Student: The target is a DUF2867 domain-containing protein from Pseudomonas, with this sequence: MELLDIYLPHYHFRERHALDICATAAQVMRAVESYDSTEDRLVRAMTALREMPQRLIWKLGNAPARNRPPFSLENFTNLGTIPDKALALGLAGRFWKLDYGQETVPDAETFKHFEQPGAARLVLGFSATELGDGVTRLVTETRVQCLDAAALRQFRLYWYLIRPFSGLIRRRALKAIKREVCGIHR

The starting design is a 93-residue minibinder: GGGEEEEAREALRKQARKAWKELEVTKAKMVKLFDNEIGKVRARLLYYALYGSEEDADAEADDKADLRDLLIDRRIMLELFRAMFAVLRRLMQ

Computed backbone of the complex, before any changes:
């Protein structure tokens, strides 16, 4: 995805999902921009499940839970858009850990220069490519670059543990976008 | 010492029993969510088998993949809960 190459050309982890939709790229990207994952109860449950082992450890050790924002698109930074074609969002920090404080990357420039020991940068992109015959390919891609060896060791385990749930979340998002474009609700 | 250690162990057992009950409720809710979604997908697949046409082929293929993924993810979820219950069981002993 060309837009993600601008913001995170080098990465250690990548996940990509695609779906073909009988609509224009403009229609598809409008639905991408209006997508709200919080309306899907299974997506919310899977998001919460991936944090549950760490949360249990904290409860048993009497450690106070840190106030942590929900893992939602509101916490992402808009890195850039190409009208009717692509959208890129970014997140940086130690976002897979329950013991971090909330930090917000305010803009794309801060994202590009973000450096913190034990941290990583993540991009989430959506792109729509018209294939002809009224069909558009919607692609979503996630990339993660770990900023040092410590981050890489920690994040590698996290990534492989959460991959089945992440795949479910992504596929459900793409199907919801397709239904919105086609006016079908199941 | 020995009294303080016994009190600390009993406090941990009490916390583990409380966590166990909360975990049982959470597991039941998540199983219900998965089973509801699996049921919806299975109903659509039955519809395609009985009444489907060539126009349904893409939707049918998507739903077959979703069912497989839901069943795999449900099994992984149950293994995660089983592991967490095993930890709590040892703490309660």
């Amino acid at each position: 995805m060309e837009l993600l190459d601008i913001y995170l050309p080098h990465y250690h982890f990548r996940e990509r999902h695609a779906l073909d939709i009988c609509a224009t790229a403009a229609q598809v990207m409008r639905a991408v921009e209006s997508y709200d994952s919080t309306e899907d109860r299974l997506v919310r449950a899977m998001t919460a499940l991936r944090e549950m082992p760490q949360r249990l450890i904290w409860k048993l050790g009497n450690a106070p839970a840190r106030n942590r924002p929900p893992f939602s698109l509101e916490n992402f930074t808009n890195l850039g858009t190409i009208p009717d074609k692509a959208l890129a969002l970014g997140l940086a920090g130690r976002f897979w850990k329950l013991d971090y404080g909330q930090e917000t990357v305010p803009d794309a420039e801060t994202f590009k220069h973000f450096e913190q020991p034990g941290a990583a940068r993540l991009v989430l992109g959506f792109s729509a490519t018209e294939l002809g015959d009224g069909v558009t390919r919607l692609v979503t891609e996630t990339r993660v670059q770990c900023l040092d060896a410590a981050a890489l060791r920690q994040f590698r385990l996290y990534w492989y543990l959460i991959r089945p749930f992440s795949g479910l979340i992504r596929r459900r998002a793409l199907k919801a976008i397709k239904r919105e474009v086609c006016g079908i609700h199941r | 010492g020995g009294g303080e250690e016994e009190e600390a162990r009993e406090a941990l057992r009490k916390q583990a029993r409380k966590a166990w009950k909360e975990l049982e409720v959470t597991k039941a809710k998540m199983v219900k969510l998965f089973d509801n979604e699996i049921g919806k997908v299975r109903a659509r697949l039955l519809y395609y088998a009985l009444y489907g046409s060539e126009e349904d082929a893409d939707a049918e293929a998507d739903d077959k993949a979703d069912l497989r993924d839901l069943l795999i993810d449900r099994r992984i979820m149950l293994e995660l809960f089983r592991a967490m219950f095993a930890v709590l069981r040892r703490l309660m002993q």

How does it sit on the target?

Tutor: The structures and outcomes here are all computed, so treat them as plausible estimates and not as measurements. Two binder helices lie against a largely helical surface. The binder's T26, M30, F34, M77, L80, F81, M84, L88 and L91 cover a hydrophobic stretch running from target L42 to L60. Binder D73 and I76 rest on target P164. Binder E22, E37, D66 and D69 form salt bridges with target K59, R172, K175 and R171, respectively.

Student: With that as the baseline, what does the binder edit K27E do?

Tutor: It is expected to reduce affinity. K27, in helix 1, has no lasting contact with the target, and the variant cannot be placed reliably, so the contacts don't explain the cost of reversing this charge.

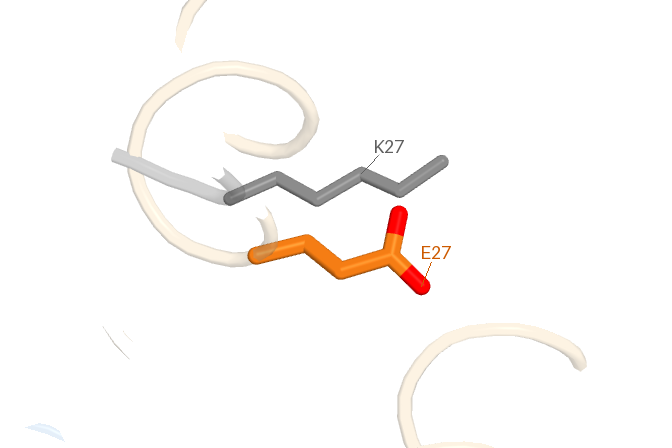
K27E has no target residue near enough to draw; close-ups show the old side chain in gray, the new in orange and target residues in blue. In every panel, a dashed line is a polar contact in that particular model; a bond that most other predictions lack is treated as absent in the text.

Student: What about M30F?

Tutor: Predicted binding is stronger, and this becomes the baseline. In helix 1, M30 lies against target A45 and L49. Phenylalanine keeps both and reaches target M52, so its broad ring probably covers this nonpolar patch more fully.

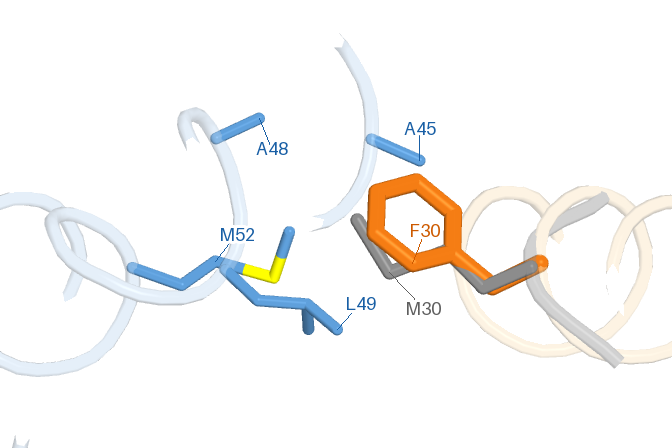
M30F with target A45, A48, L49 and M52.

Student: And F30E at the same position?

Tutor: That variant scores far below the baseline. No dependable pose emerges, but a carboxylate among target A45, L49 and M52 would presumably shed water without finding a countercharge. F30 stays.

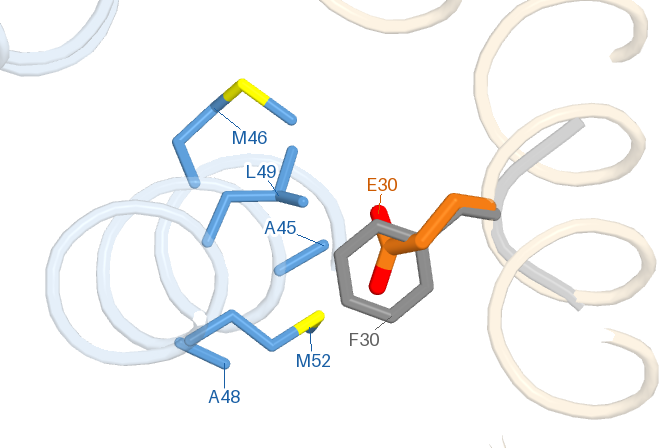
F30E, overlaid on the baseline pose, with target A45, M46, A48, L49 and M52.

Student: How do D66H and M77Y fare together?

Tutor: The pair is computed to be highly unfavorable. In the baseline's helix 2, D66 pairs with target K175 and M77 touches target L49. The variant's placement is uncertain. Losing the acid or adding a bulky, partly polar ring could each hurt, and this result cannot separate them.

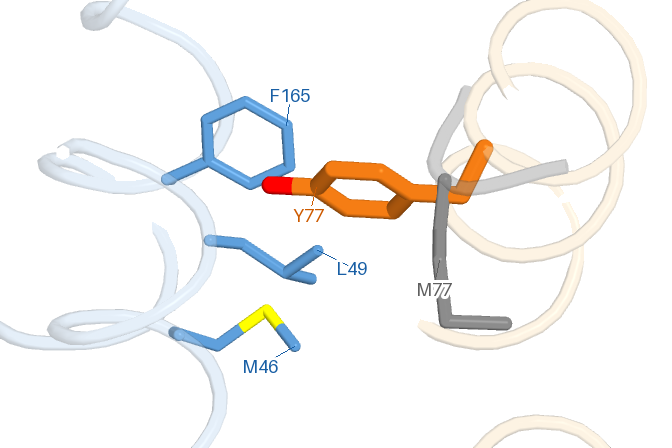
M77Y, superimposed on the baseline pose, with target M46, L49 and F165.

Student: What happens with Q15K and D62S?

Tutor: They are expected to enhance affinity greatly, and both carry forward. In helix 1, K15 keeps glutamine's hydrogen bond to target N62 and adds packing there. In helix 2, D62 has a backbone hydrogen bond with target K175 and a salt bridge with target K178, whereas S62 just hydrogen-bonds to K175.

Nearby, binder D63 gains a salt bridge with target K175 and binder A65 engages target R171, while binder D69, D73 and I76 lose some packing. Helix 2 may be settling differently against these basic residues, but neither edit can take the credit alone.

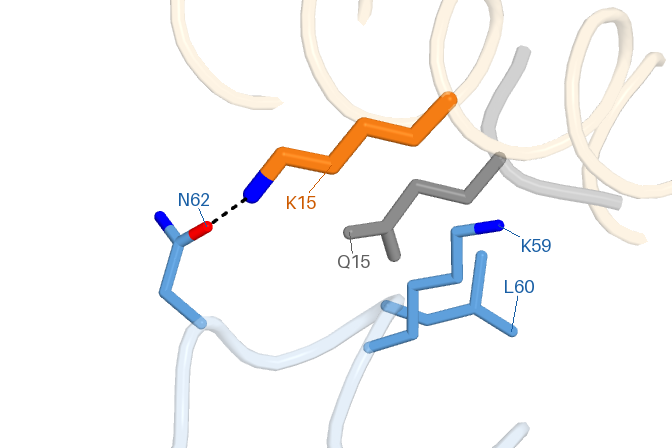
Q15K with target K59, L60 and N62.

Student: And D66H by itself?

Tutor: Predicted binding is much weaker. Baseline D66 touches target L168 and bridges to target R171 and K175. The variant has no trustworthy pose, but a mostly neutral histidine is unlikely to replace those charge pairs. This edit may also account for the earlier loss alongside M77Y.

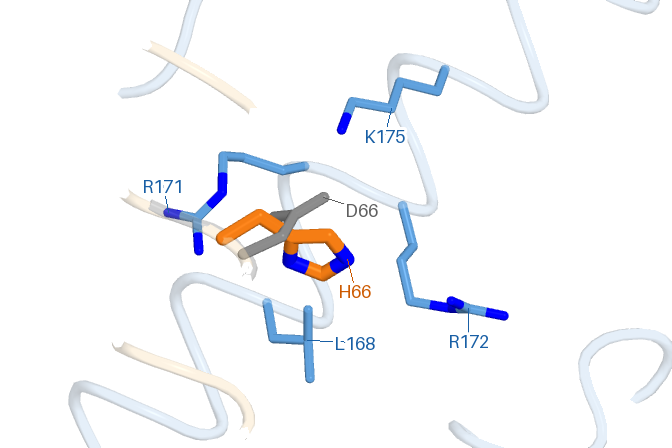
D66H, placed on the baseline pose, with target L168, R171, R172 and K175.

Student: What about F34L with F81Y?

Tutor: That gives a far poorer predicted binder, with no clear docking. Binder F34 covers target L42 and M46, and binder F81 meets target L49 and M52. Leucine might leave a gap, or tyrosine might bury an unpaired hydroxyl; their separate effects are unknown.

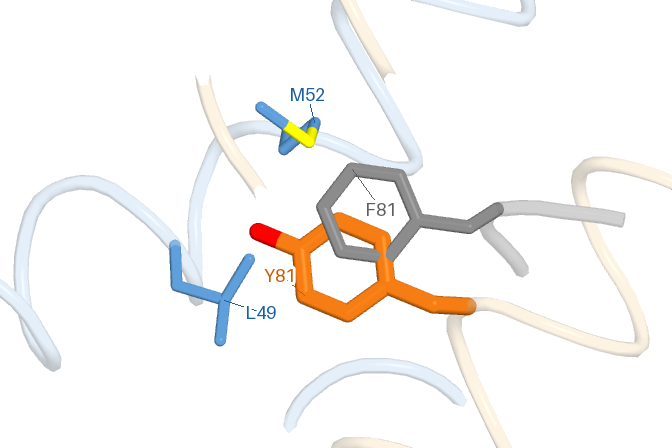
F81Y with target L49 and M52.

Student: How does L23M compare?

Tutor: It scores far below the baseline. L23, in helix 1, only grazes target M52, and the variant's binding mode is unresolved. The contacts don't account for so large a drop.

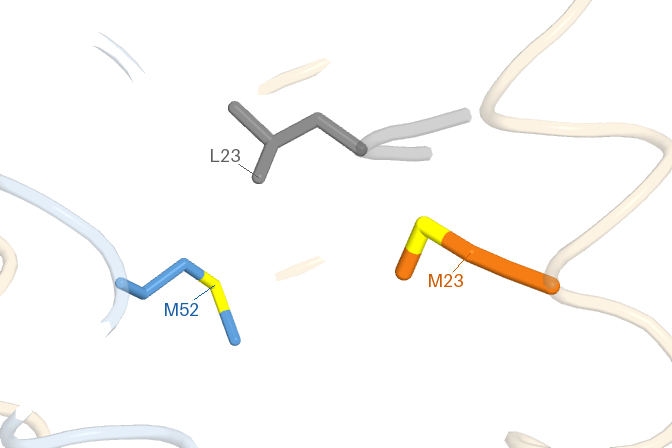
L23M, overlaid on the baseline pose, with target M52.

Student: And T26V?

Tutor: It is expected to reduce affinity sharply. Binder T26 rests against target M52, while the variant lacks a reliable placement. Valine is about the same size but swaps a hydroxyl for a methyl, so the hydroxyl may matter, though no target contact shows why.

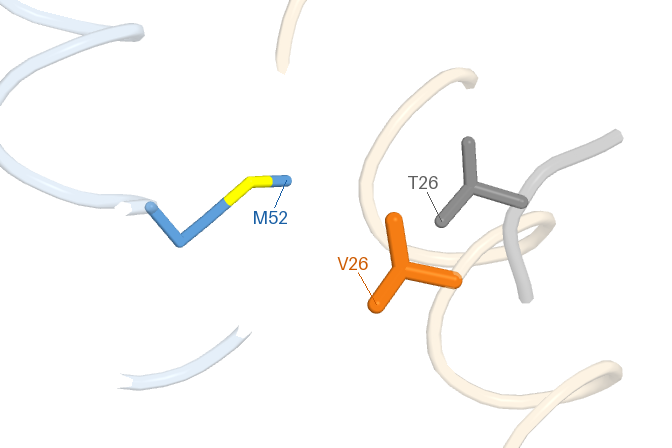
T26V with target M52.

Student: What does A65D do?

Tutor: Predicted binding becomes much weaker. Binder A65 sits against target R171 and makes a backbone hydrogen bond to it, but aspartate holds no persistent target contact. Binder D63 loses its salt bridge to target K175, and binder D66 loses target R171 and L168, although binder D73 and I76 regain some packing. A small side chain probably permits a close approach here, so an extra acid need not help even beside arginine.

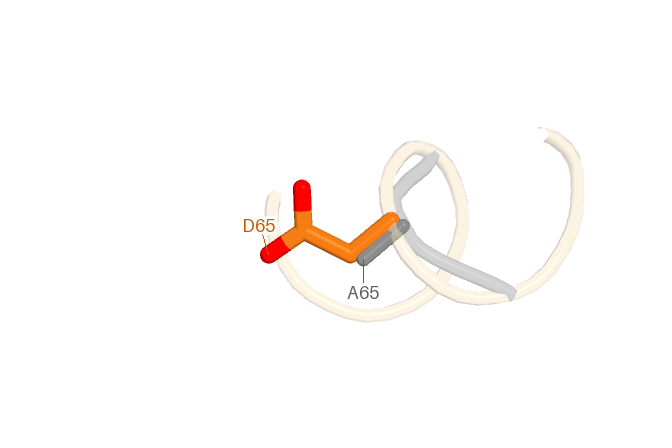
A65D, with the baseline binder overlaid on the variant's pose and no target residue near enough to draw.

Student: What about A16I plus D69K?

Tutor: Together they are computed to be strongly unfavorable, and the pose is uncertain. Binder A16 just brushes target L60, whereas binder D69 touches target P164 and pairs with target R171. Lysine could repel that arginine, but the bulkier isoleucine may contribute too.

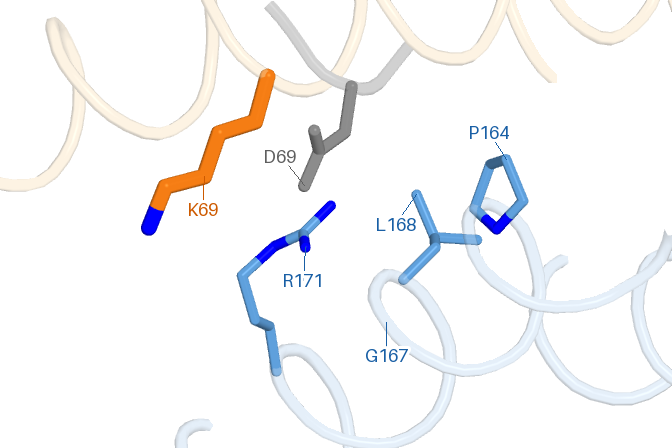
D69K with target P164, G167, L168 and R171.

Student: And M84F?

Tutor: This variant is a much poorer predicted binder. M84, in helix 2, nestles against target M52, P53 and L56. A rigid phenyl ring may fit less well than flexible methionine, but without a credible pose the cause stays open.

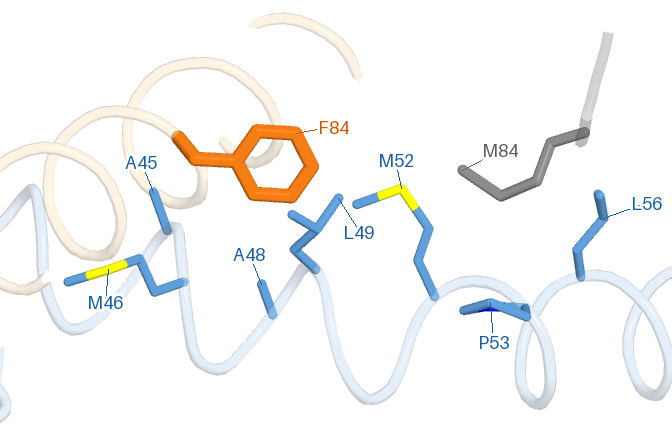
M84F, set on the baseline pose, with target residues including L49, M52, P53 and L56.

Student: How does D73I fare?

Tutor: It scores above the baseline and is kept. Binder D73 contacts target P164 and F165, hydrogen-bonding to the latter's backbone. Isoleucine gives up that bond, keeps the packing and adds target L168, suggesting that this nonpolar patch prefers a hydrocarbon to a charge. Elsewhere, binder F30 gains target A48 and binder E37 loses target L42.

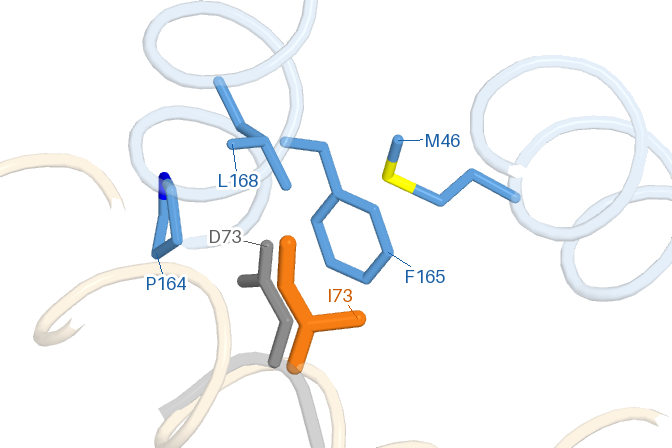
D73I with target M46, P164, F165 and L168.

Student: What about M84W?

Tutor: Predicted binding is essentially unchanged, so M84 stays. Methionine now touches target M52 and L56, and tryptophan adds target L49 and P53. However, binder T26 and F30 lose target M52, and binder L80 loses target L49, so gains and losses may cancel. Since this larger ring is tolerated, albeit on a newer baseline, bulk alone is a weak explanation for M84F.

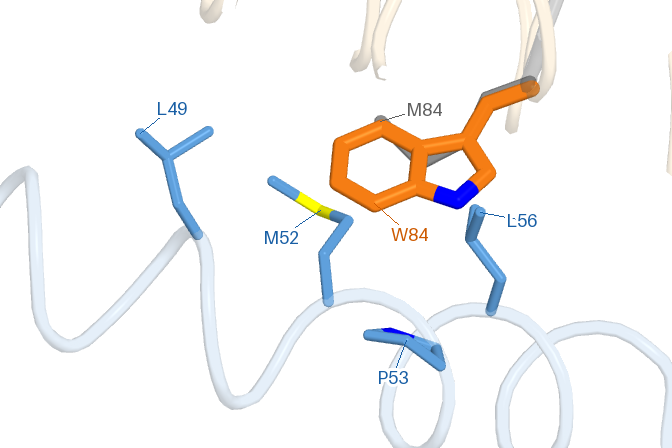
M84W with target L49, M52, P53 and L56.

Student: And D63S with I76H?

Tutor: The combination is expected to reduce affinity greatly. Binder D63 pairs with target K175 and binder I76 leans on target F165, while the variant has no well-defined pose. Removing the acid or putting a polar ring beside F165 could be responsible.

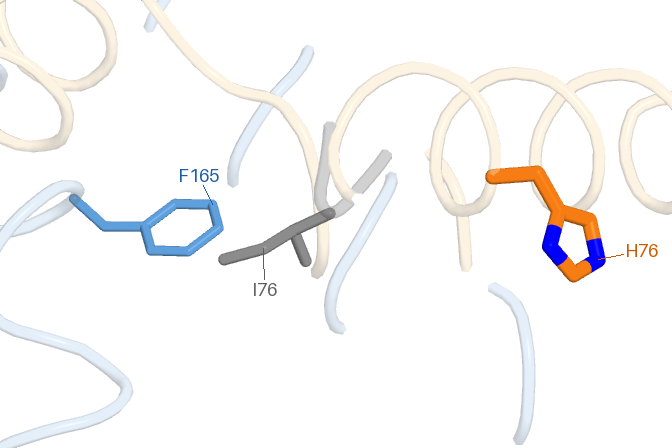
I76H, superimposed on the baseline pose, with target F165.

Student: What does I76E do?

Tutor: It scores about level with the baseline, which keeps I76. Glutamate only skims target L161 and F165, and binder I73 loses target L168. Isoleucine's packing against target F165 thus seems dispensable, which points to D63S, or something particular to histidine, in the previous variant.

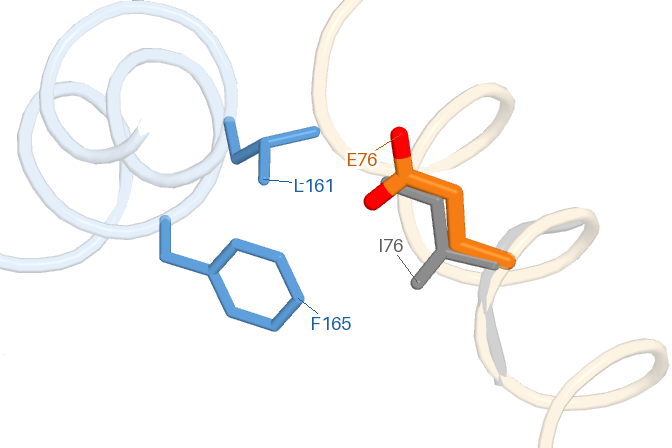
I76E with target L161 and F165.

Student: Which design ranks best overall?

Tutor: The one carrying Q15K, M30F, D62S and D73I, with much stronger predicted binding than the start and a confidently modelled interface. Its sequence is: GGGEEEEAREALRKKARKAWKELEVTKAKFVKLFDNEIGKVRARLLYYALYGSEEDADAEASDKADLRDLLIIRRIMLELFRAMFAVLRRLMQ

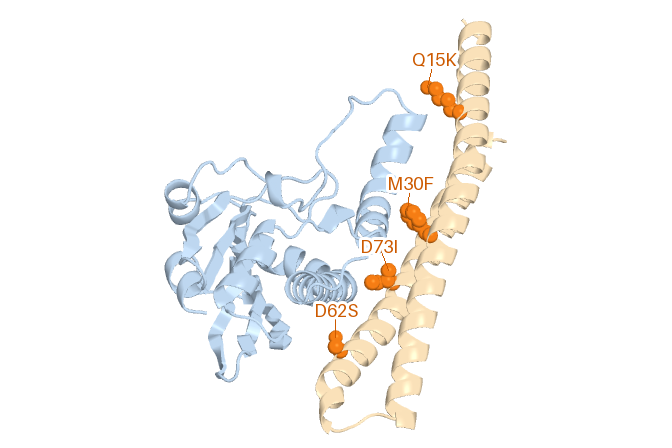
The final complex, with the target in pale blue, the binder in pale orange and side chains that differ from the start as orange spheres.

Student: So what does this target want from a binder?

Tutor: The predictions favor hydrophobic cover along target L42 to L60, with phenylalanine at binder position 30 supported by F34, M77, L80, F81 and M84. They also favor isoleucine over aspartate at position 73, against target P164, F165 and L168.

Facing target R171 and K175, they favor acids at binder positions 63, 66 and 69, with the clearest evidence for D66, and a small alanine at 65. Binder K15 and S62 are supported only as a pair.

They argue against an acid at binder position 27, 30 or 65, histidine at 66, and the seemingly mild L23M, T26V and M84F. Tryptophan at 84 and glutamate at 76 are tolerated, but neither brings a predicted gain.